# Redesigning an antibody Fv against an Adhaeribacter carrier domain

The target was a carrier domain-containing protein from Adhaeribacter.

Target sequence: MTLFNQVKDLILAQGIVSRVAILPETDLVLDLNYKPVDIAELIRMMQREFKTNLIPEEFTSLTRLDQIIHYIQKSRQITDPY

Starting Fv, numbered sequentially along each chain: VH: EVQLQESGPGLVKPSETLSLTCTVSGFSLTNYGVSWVRQPPGKGLEWLGVMYTGERTTYNSVFKSRLTISKDNSKNQVSLKLSSVTAADTAVYYCARNLNRRNPKDYWGQGTLVTVSS VL: DIVLTQSPDSLAVSLGERATINCRASESLYFMGLNMLHWFQQKPGQPPKLLIYRASSRASGIPDRFSGSGSRTDFTLTISSLQAEDVAVYYCHQTGNNPDTFGGGTKVEIK

Predicted structure:
């Protein structure tokens, strides 16, 4: 399963977004009205799912799904997921 | 071509449930959320709640215990129910499409007046 | 909930003069690089109409005389040269945190 599809499934589990609204260029805040609490929930879900150390201060301004994917890919390369 | 239209009874008795429907056209409820906003006569705007593109809703804290927003994607409808109404719930009720980055233009219904009276 | 406090409640301005409306948020509206504060105009019998989104961006079709500024908790709507058609009530609106809220409104009139 691709990282994109894994993150997409986490977003869908939040219940805020329809499946058809989730594209790589989708902006969770600007397109889908995510709030700080929704982003914080997603971060916690991703940290648990991918067993990686996502640093909140580095996560600023990452509202597009493609940006989030790239950040996670970089985090997994640097941080041992176990 | 984007349109939103509120419909429902204009008169509701105290203690009963106010029920409105927002019918949308020119866009899909799977791509845009819809908010409900009301305005008592001579007063300011009050945000009531939103139906997101999924099934999640968020409500104004003051109204949360009495308010339900639901949708039917196949009918292009978003519904509002406000239970146990009083005269304080008399207002013009609007539905509006949420903004997004792709189209930073707002769309509102014309509004419908609901009067709560015996 | 985030309280938006508008000032003044009403404002009388001569044609061609500057009108300035302030909105203060009880909490910062700065979120992920954006200020989630918007300005609406409402004329009698009409729904609200978006003027400014995300603090400073002019909505489609809005004249250059309308501008927005500010950040975090303090925001300003400016009408640089008031026209007769600008007589309306102006509301700030925040989408930075749940639930969304509106300011109390500012009525703008011709002096």
């Amino acid at each position: 399963m691709t990282l994109f599809n894994q993150v997409k499934d986490l977003i869908l589990a939040q219940g805020i977004v329809s499946r058809v609204a989730i594209l790589p260029e989708t902006d969770l805040v600007l397109d889908l009205n995510y709030k700080p609490v929704d982003i914080a929930e997603l971060i916690r879900m991703m940290q648990r799912e991918f067993k990686t150390n996502l640093i909140p201060e580095e996560f600023t301004s990452l509202t597009r799904l493609d940006q989030i994917i790239h950040y996670i890919q970089k985090s997994r390369q640097i941080t041992d997921p176990y | 071509e984007v349109q939103l239209q509120e419909s429902g009874p204009g008169l509701v008795k105290p203690s009963e449930t106010l029920s409105l429907t927002c019918t949308v056209s020119g866009f899909s409820l799977t791509n845009y959320g819809v908010s409900w906003v009301r305005q008592p006569p001579g007063k300011g705007l009050e945000w009531l709640g939103v139906m997101y593109t999924g099934e999640r809703t968020t409500y104004n804290s003051v109204f949360k215990s009495r308010l339900t927003i639901s949708k039917d994607n196949s009918k292009n409808q978003v519904s509002l129910k406000l239970s146990s109404v009083t005269a304080a719930d008399t207002a013009v009720y609007y539905c509006a499409r949420n903004l997004n980055r792709r189209n930073p233009k707002d769309y509102w219904g014309q509004g419908t007046l609901v009067t709560v009276s015996s | 909930d985030i309280v938006l406090t508008q000032s003044p409640d009403s404002l009388a301005v001569s044609l061609g003069e500057r009108a300035t409306i302030n909105c203060r948020a009880s909490e910062s509206l700065y979120f992920m690089g954006l200020n989630m504060l918007h300005w609406f105009q409402q004329k009698p019998g009409q729904p609200p109409k978006l003027l400014i989104y995300r603090a400073s961006s002019r909505a489609s079709g809005i004249p250059d005389r309308f501008s927005g500024s500010g950040s975090r908790t303090d925001f300003t709507l400016t009408i640089s040269s008031l026209q007769a058609e600008d007589v309306a009530v102006y509301y700030c609106h925040q989408t930075g945190n749940n639930p969304d809220t509106f300011g109390g409104g500012t009525k703008v009139e011709i002096k």

All structures and binding effects here were computed, not observed.

## Trial 1: Heavy-chain 30 and 52

The form with heavy-chain T to S at position 30 and Y to L at position 52 was predicted to grip the target far less tightly. Heavy-chain T30 had hydrogen-bonded through its backbone to target S18, while Y52 rested against target I16 and N33. The variant had no reliable pose, but losing the broad aromatic ring seemed the likelier problem.

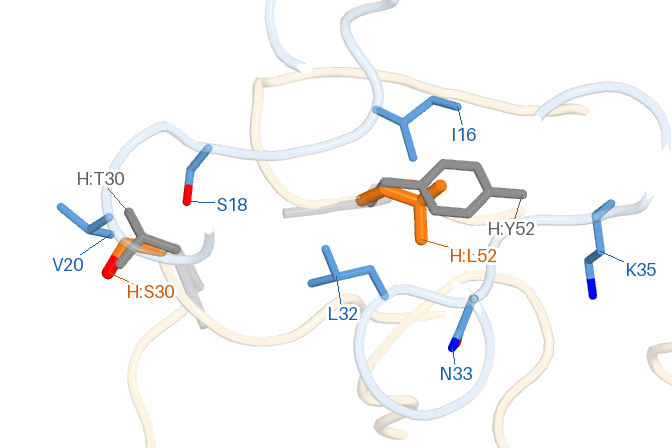
Heavy-chain T to S at position 30 and Y to L at position 52, overlaid on the parent pose near target I16, S18 and N33, with old side chains gray, new ones orange and target residues blue. Only one of the repeated predictions is pictured each time, with dashes for its possible hydrogen bonds; the discussion ignores those that don't recur across predictions.

## Trial 2: Heavy-chain 53 and light-chain 100

Checked in silico, heavy-chain T to V at position 53 with light-chain D to T at position 100 looked like a major downgrade, with no dependable placement. Valine lacks the hydroxyl that had bonded to the backbone of target S18, and threonine lacks the charge that had paired with target K35. Either loss could have mattered.

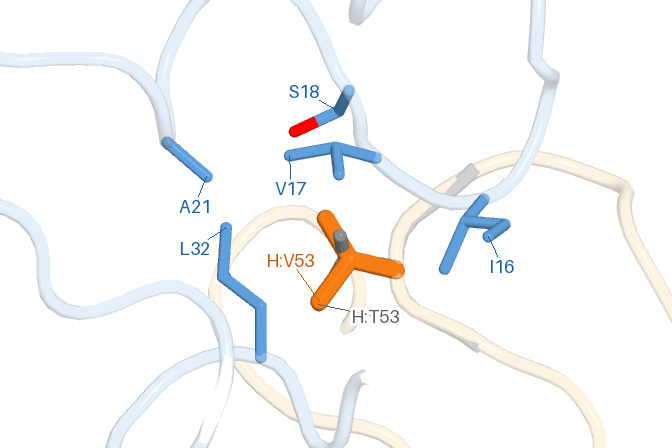
Heavy-chain T to V at position 53, overlaid on the parent pose near target I16, V17 and S18.

## Trial 3: Heavy-chain 56 and light-chain 34

With heavy-chain R to N at position 56 and light-chain L to M at position 34, the Fv was expected to be a much looser partner. Its position became uncertain. Heavy-chain R56 had touched target G15 and I16 and formed a salt bridge with D38, which neutral asparagine cannot do. Flexible methionine may also have fitted target V29 and L30 less well than leucine.

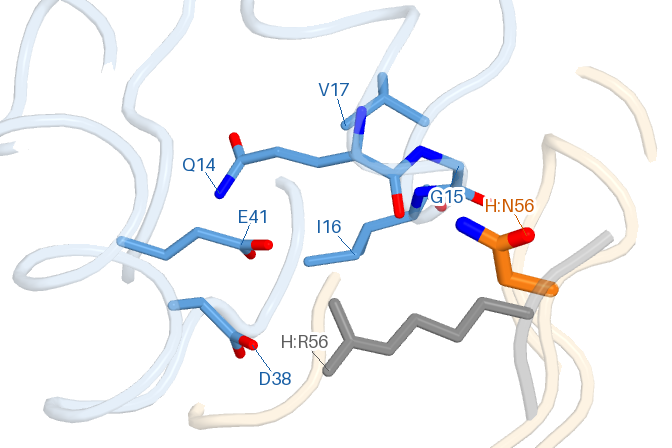
Heavy-chain R to N at position 56, overlaid on the parent pose near target G15, I16 and D38.

## Trial 4: Heavy-chain 54 and light-chain 31

Heavy-chain G to L at position 54 and light-chain F to L at position 31 were modeled together and appeared to impair binding severely. No convincing complex emerged. The glycine had shared a backbone hydrogen bond with target I16, where a side chain might intrude. The phenylalanine had spanned target V29, K35, P36 and I39, a wide patch for leucine to cover.

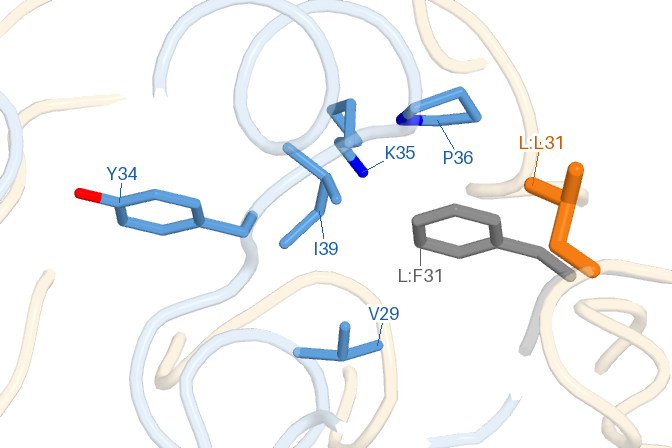
Light-chain F to L at position 31, overlaid on the parent pose near target V29, K35, P36 and I39.

## Trial 5: Heavy-chain 55 and light-chain 96

Carrying heavy-chain E to Q at position 55 and light-chain G to Q at position 96, the binder was predicted to attach far less firmly, without a settled pose. The old contacts did not explain this: the glutamate had bonded to target G15 backbone to backbone, and the glycine had only grazed target K35 and P36.

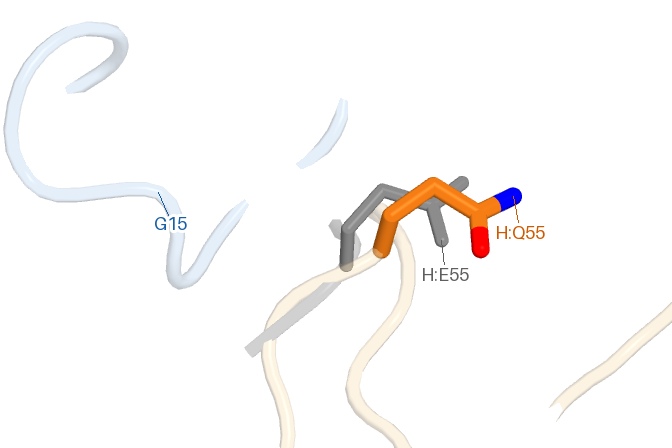
Heavy-chain E to Q at position 55, overlaid on the parent pose near target G15.

## Trial 6: Heavy-chain 98 and 101

The heavy-chain variant with N to Q at position 98 and R to P at position 101 had a far weaker predicted grip and could not be placed reliably. Heavy-chain N98 had hydrogen-bonded to target N33, and R101 had engaged target E25, D27, L30 and D31. Proline has neither arginine's charge nor a backbone NH, and it probably constrained the loop.

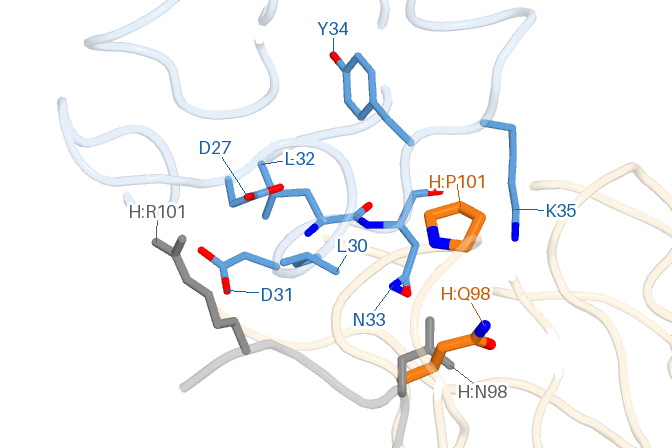
Heavy-chain N to Q at position 98 and R to P at position 101, overlaid on the parent pose near target D27, L30, D31 and N33.

## Trial 7: Heavy-chain 53 and 102

In silico, heavy-chain T to S at position 53 with R to K at position 102 looked like an upgrade. Serine kept a hydroxyl, and its hydrogen bond went to the target backbone at I16 instead of S18, perhaps helped by shedding a methyl group. The lysine had no steady contact, where arginine had brushed target D31. Light-chain N98 gained a hydrogen bond to target K35. This variant became the parent sequence.

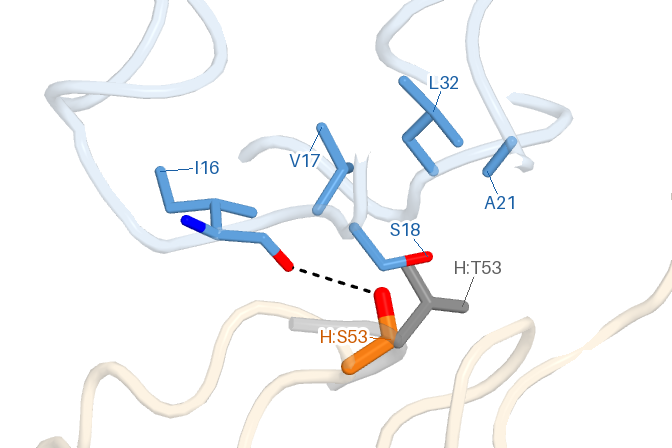
Heavy-chain T to S at position 53, near target I16, V17 and S18.

## Trial 8: Light-chain 95 and 96

Engineering in light-chain T to D at position 95 and G to L at position 96 gave a tighter predicted partner. Leucine settled against target P36, a nonpolar ring that glycine had hardly reached. Aspartate only skimmed target K35, as threonine had, though their opposite charges may have helped. Heavy-chain K102 picked up target L30, while R101 lost a salt bridge with target D31. Both mutations joined the parent sequence.

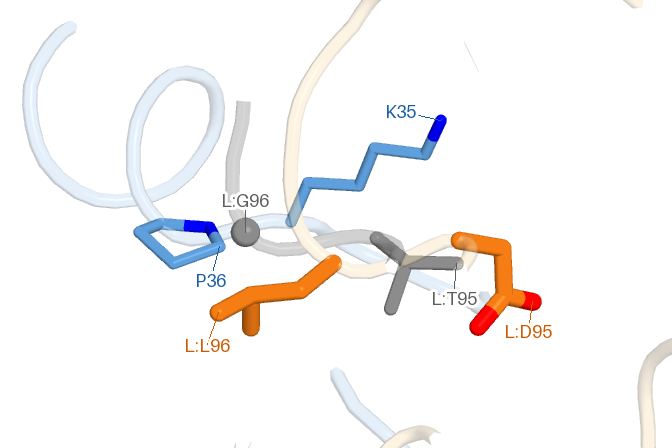
Light-chain T to D at position 95 and G to L at position 96, near target K35 and P36.

## Trial 9: Heavy-chain 101 and light-chain 97

Modeling heavy-chain R to Y at position 101 with light-chain N to Y at position 97 suggested impaired binding. The heavy-chain tyrosine reached target V29, N33 and Y34, and the light-chain one met P36. However, arginine's backbone bond with target L30 disappeared, as did heavy-chain K102's contact there. The new aromatic contacts apparently did not compensate.

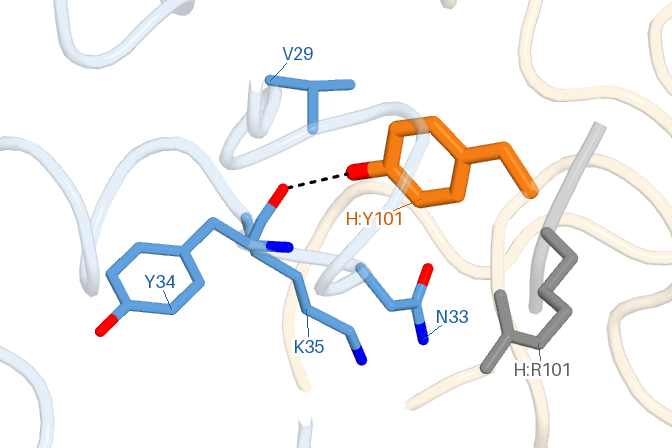
Heavy-chain R to Y at position 101, near target V29, N33 and Y34, with the parent overlaid on the new pose.

## Trial 10: Heavy-chain 53 and 54

Carrying heavy-chain S to I at position 53 and G to I at position 54, the binder was expected to attach much less firmly. It found no trustworthy pose. Both original residues had hydrogen-bonded to the backbone of target I16, and branched, nonpolar side chains probably crowded that close approach.

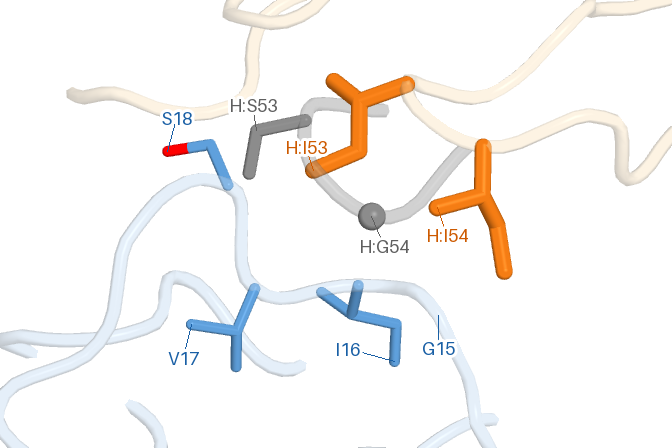
Heavy-chain S to I at position 53 and G to I at position 54, near target G15 through S18.

## Trial 11: Heavy-chain 56 and light-chain 31

The form with heavy-chain R to T at position 56 and light-chain F to Y at position 31 was predicted to grip less tightly. Threonine kept hydrogen bonds to the backbone of target Q14 and G15 but lost arginine's salt bridge, by then with target E41. Tyrosine retained target V29 and P36 but dropped K35. Either change could have been responsible.

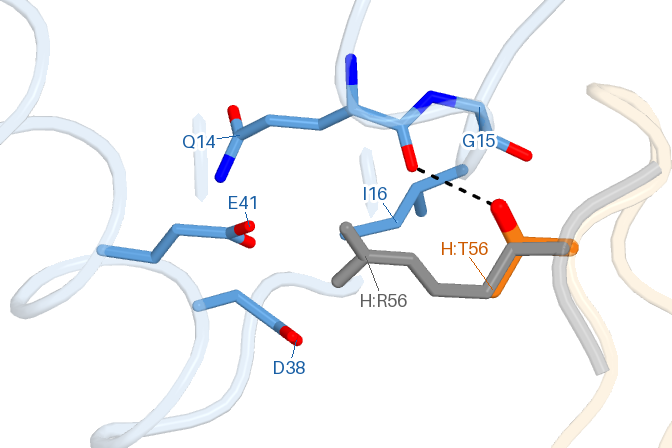
Heavy-chain R to T at position 56, near target Q14, G15, D38 and E41.

## Trial 12: Heavy-chain 53 and 54

Checked computationally, heavy-chain S to A at position 53 with G to T at position 54 looked like a large downgrade. Both hydrogen bonds to target I16 vanished. Threonine made new contacts with target G15, V17 and S18, but heavy-chain E55 and R56 lost their backbone bonds to G15. The added side chain seemed to have disturbed the pairing of the two loops.

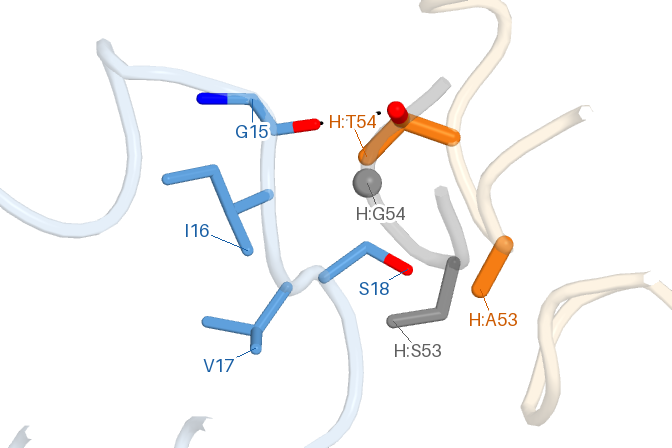
Heavy-chain S to A at position 53 and G to T at position 54, near target G15 through S18.

## Trial 13: Heavy-chain 53 and light-chain 95

With heavy-chain S to Y at position 53 and light-chain D to I at position 95, the Fv was a looser partner in the prediction. Tyrosine leaned on target V17 but gave up serine's bond to I16. Isoleucine stayed at the fringe of target K35, without aspartate's complementary charge. Both swaps plausibly removed useful polar chemistry.

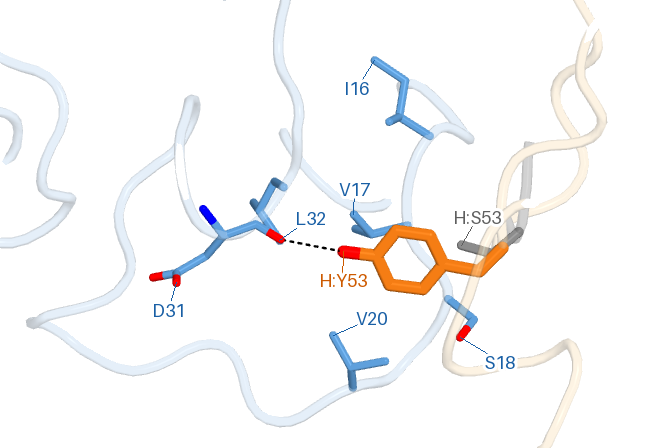
Heavy-chain S to Y at position 53, near target I16, V17 and S18.

## Trial 14: Heavy-chain 52 and light-chain 98

The modeled pairing of heavy-chain Y to F at position 52 and light-chain N to S at position 98 appeared to weaken binding. Phenylalanine preserved the contact with target I16, but the shorter serine lost asparagine's hydrogen bond and packing with target K35. That was the more visible cost, although neither mutation was tested alone.

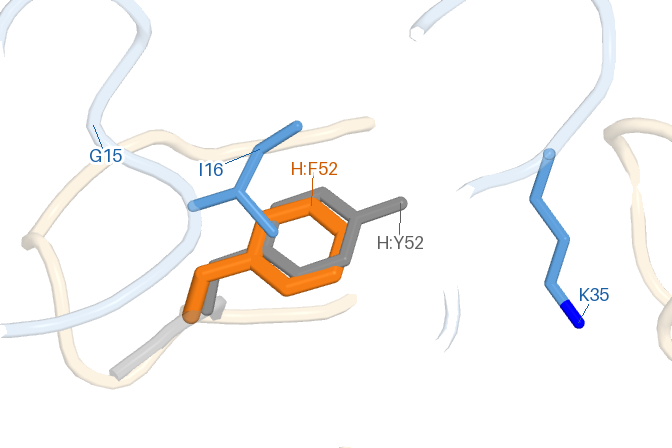
Heavy-chain Y to F at position 52, near target G15, I16 and K35.

## Trial 15: Heavy-chain 53 and 54

Carrying heavy-chain S to T at position 53 and G to F at position 54, the binder was predicted to attach far less firmly. Its placement beside target I16 was no longer reliable. The starting design had accommodated that threonine, so suspicion fell on phenylalanine replacing the compact glycine.

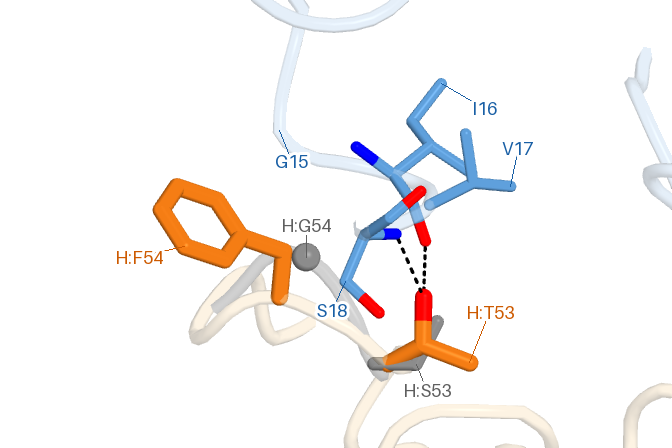
Heavy-chain S to T at position 53 and G to F at position 54, near target G15 through S18.

## Trial 16: Heavy-chain 55 and light-chain 36

The form with heavy-chain E to D at position 55 and light-chain M to L at position 36 had a tighter predicted grip. Aspartate kept the backbone bond with target G15, while leucine lost methionine's faint contact with target V29. The benefit seemed indirect: heavy-chain R101 gained a hydrogen bond to target N33, and light-chain F31 reached target I39. This became the parent sequence.

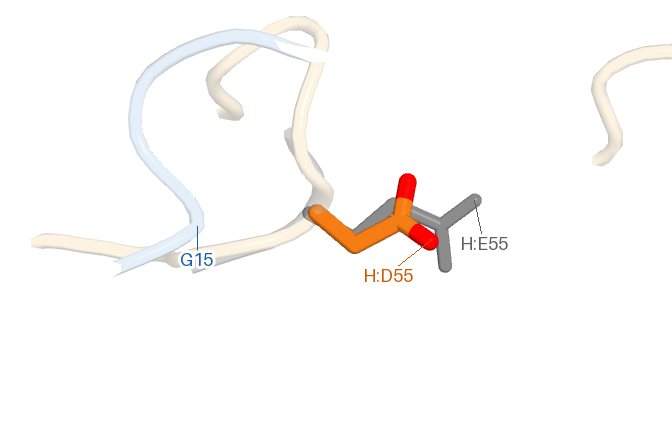
Heavy-chain E to D at position 55, near target G15.

## Trial 17: Heavy-chain 30 and 99

In silico, heavy-chain T to I at position 30 with L to I at position 99 looked like a wash. The isoleucines made backbone hydrogen bonds to target S18 and N33, respectively, where contact had been slight. Losing the heavy-chain R101 bond to target N33 and the light-chain F31 contact with target I39 may have offset this. The parent sequence stayed.

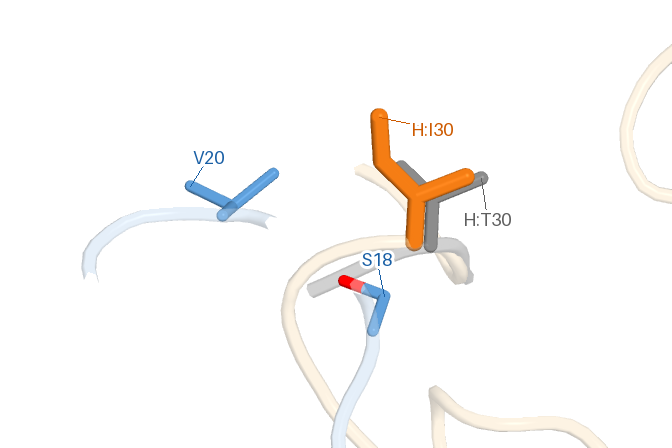
Heavy-chain T to I at position 30, near target S18 and V20.

## Trial 18: Heavy-chain 100 and light-chain 96

Introducing heavy-chain N to V at position 100 and light-chain L to Q at position 96 gave a looser predicted partner. Valine touched target L32 instead of D31. Glutamine still met target P36, though its polar amide probably suited that ring less well. Heavy-chain R56 also lost its salt bridge with target D38, and the contacts gained in trial 16 disappeared.

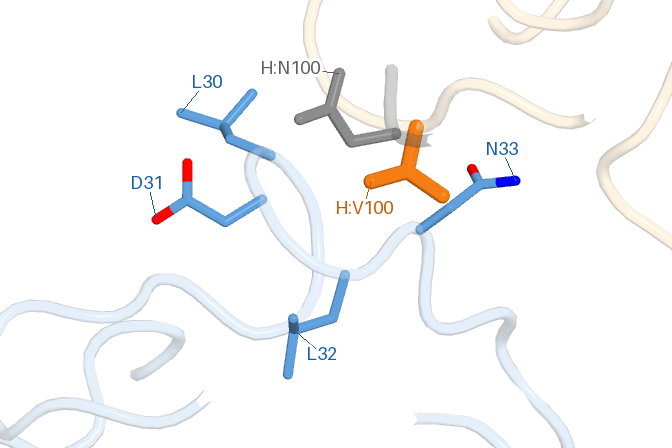
Heavy-chain N to V at position 100, near target L30 through N33.

## The final design

The best design came from trial 16, with heavy-chain S53, D55 and K102 and light-chain L36, D95 and L96. It had a confidently modeled interface and was predicted to bind far better than the start.

Final sequence: VH: EVQLQESGPGLVKPSETLSLTCTVSGFSLTNYGVSWVRQPPGKGLEWLGVMYSGDRTTYNSVFKSRLTISKDNSKNQVSLKLSSVTAADTAVYYCARNLNRKNPKDYWGQGTLVTVSS VL: DIVLTQSPDSLAVSLGERATINCRASESLYFMGLNLLHWFQQKPGQPPKLLIYRASSRASGIPDRFSGSGSRTDFTLTISSLQAEDVAVYYCHQDLNNPDTFGGGTKVEIK

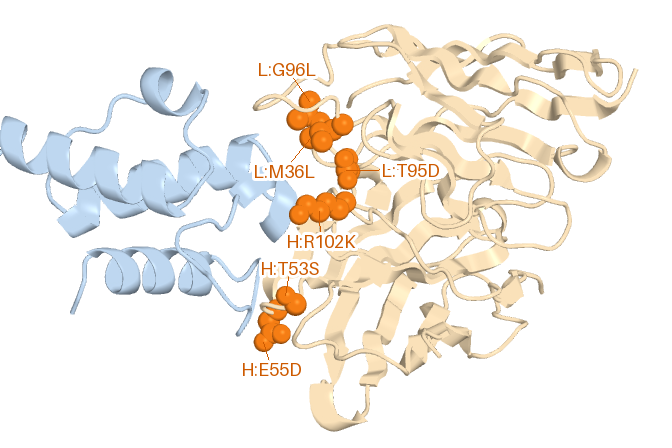
The final complex, with the target pale blue, the binder pale orange and the mutated side chains as orange spheres.

## What this target wants

Because mutations came in pairs, these preferences remain inferences. Along target Q14 to I16, the predictions favored close backbone pairing: a small hydroxyl at heavy-chain 53, glycine at 54 and aspartate at 55. These were flanked by aromatic heavy-chain Y52 against target I16 and positive R56 reaching target D38 and E41. Around target L30, D31 and N33, they favored polar heavy-chain N100 and the long, basic R101 and K102.

The light chain supplied much of the nonpolar cover: F31 over target V29, P36 and I39, M32 near target F59 and T60, L34 against target L30, and L96 against target P36. Target K35 was best matched by light-chain N98 and acidic D100, with D95 nearby.

The predictions argued against replacing heavy-chain G54, adding bulk at heavy-chain 53, removing heavy-chain R56 or R101, or stripping away the polar partners of target K35.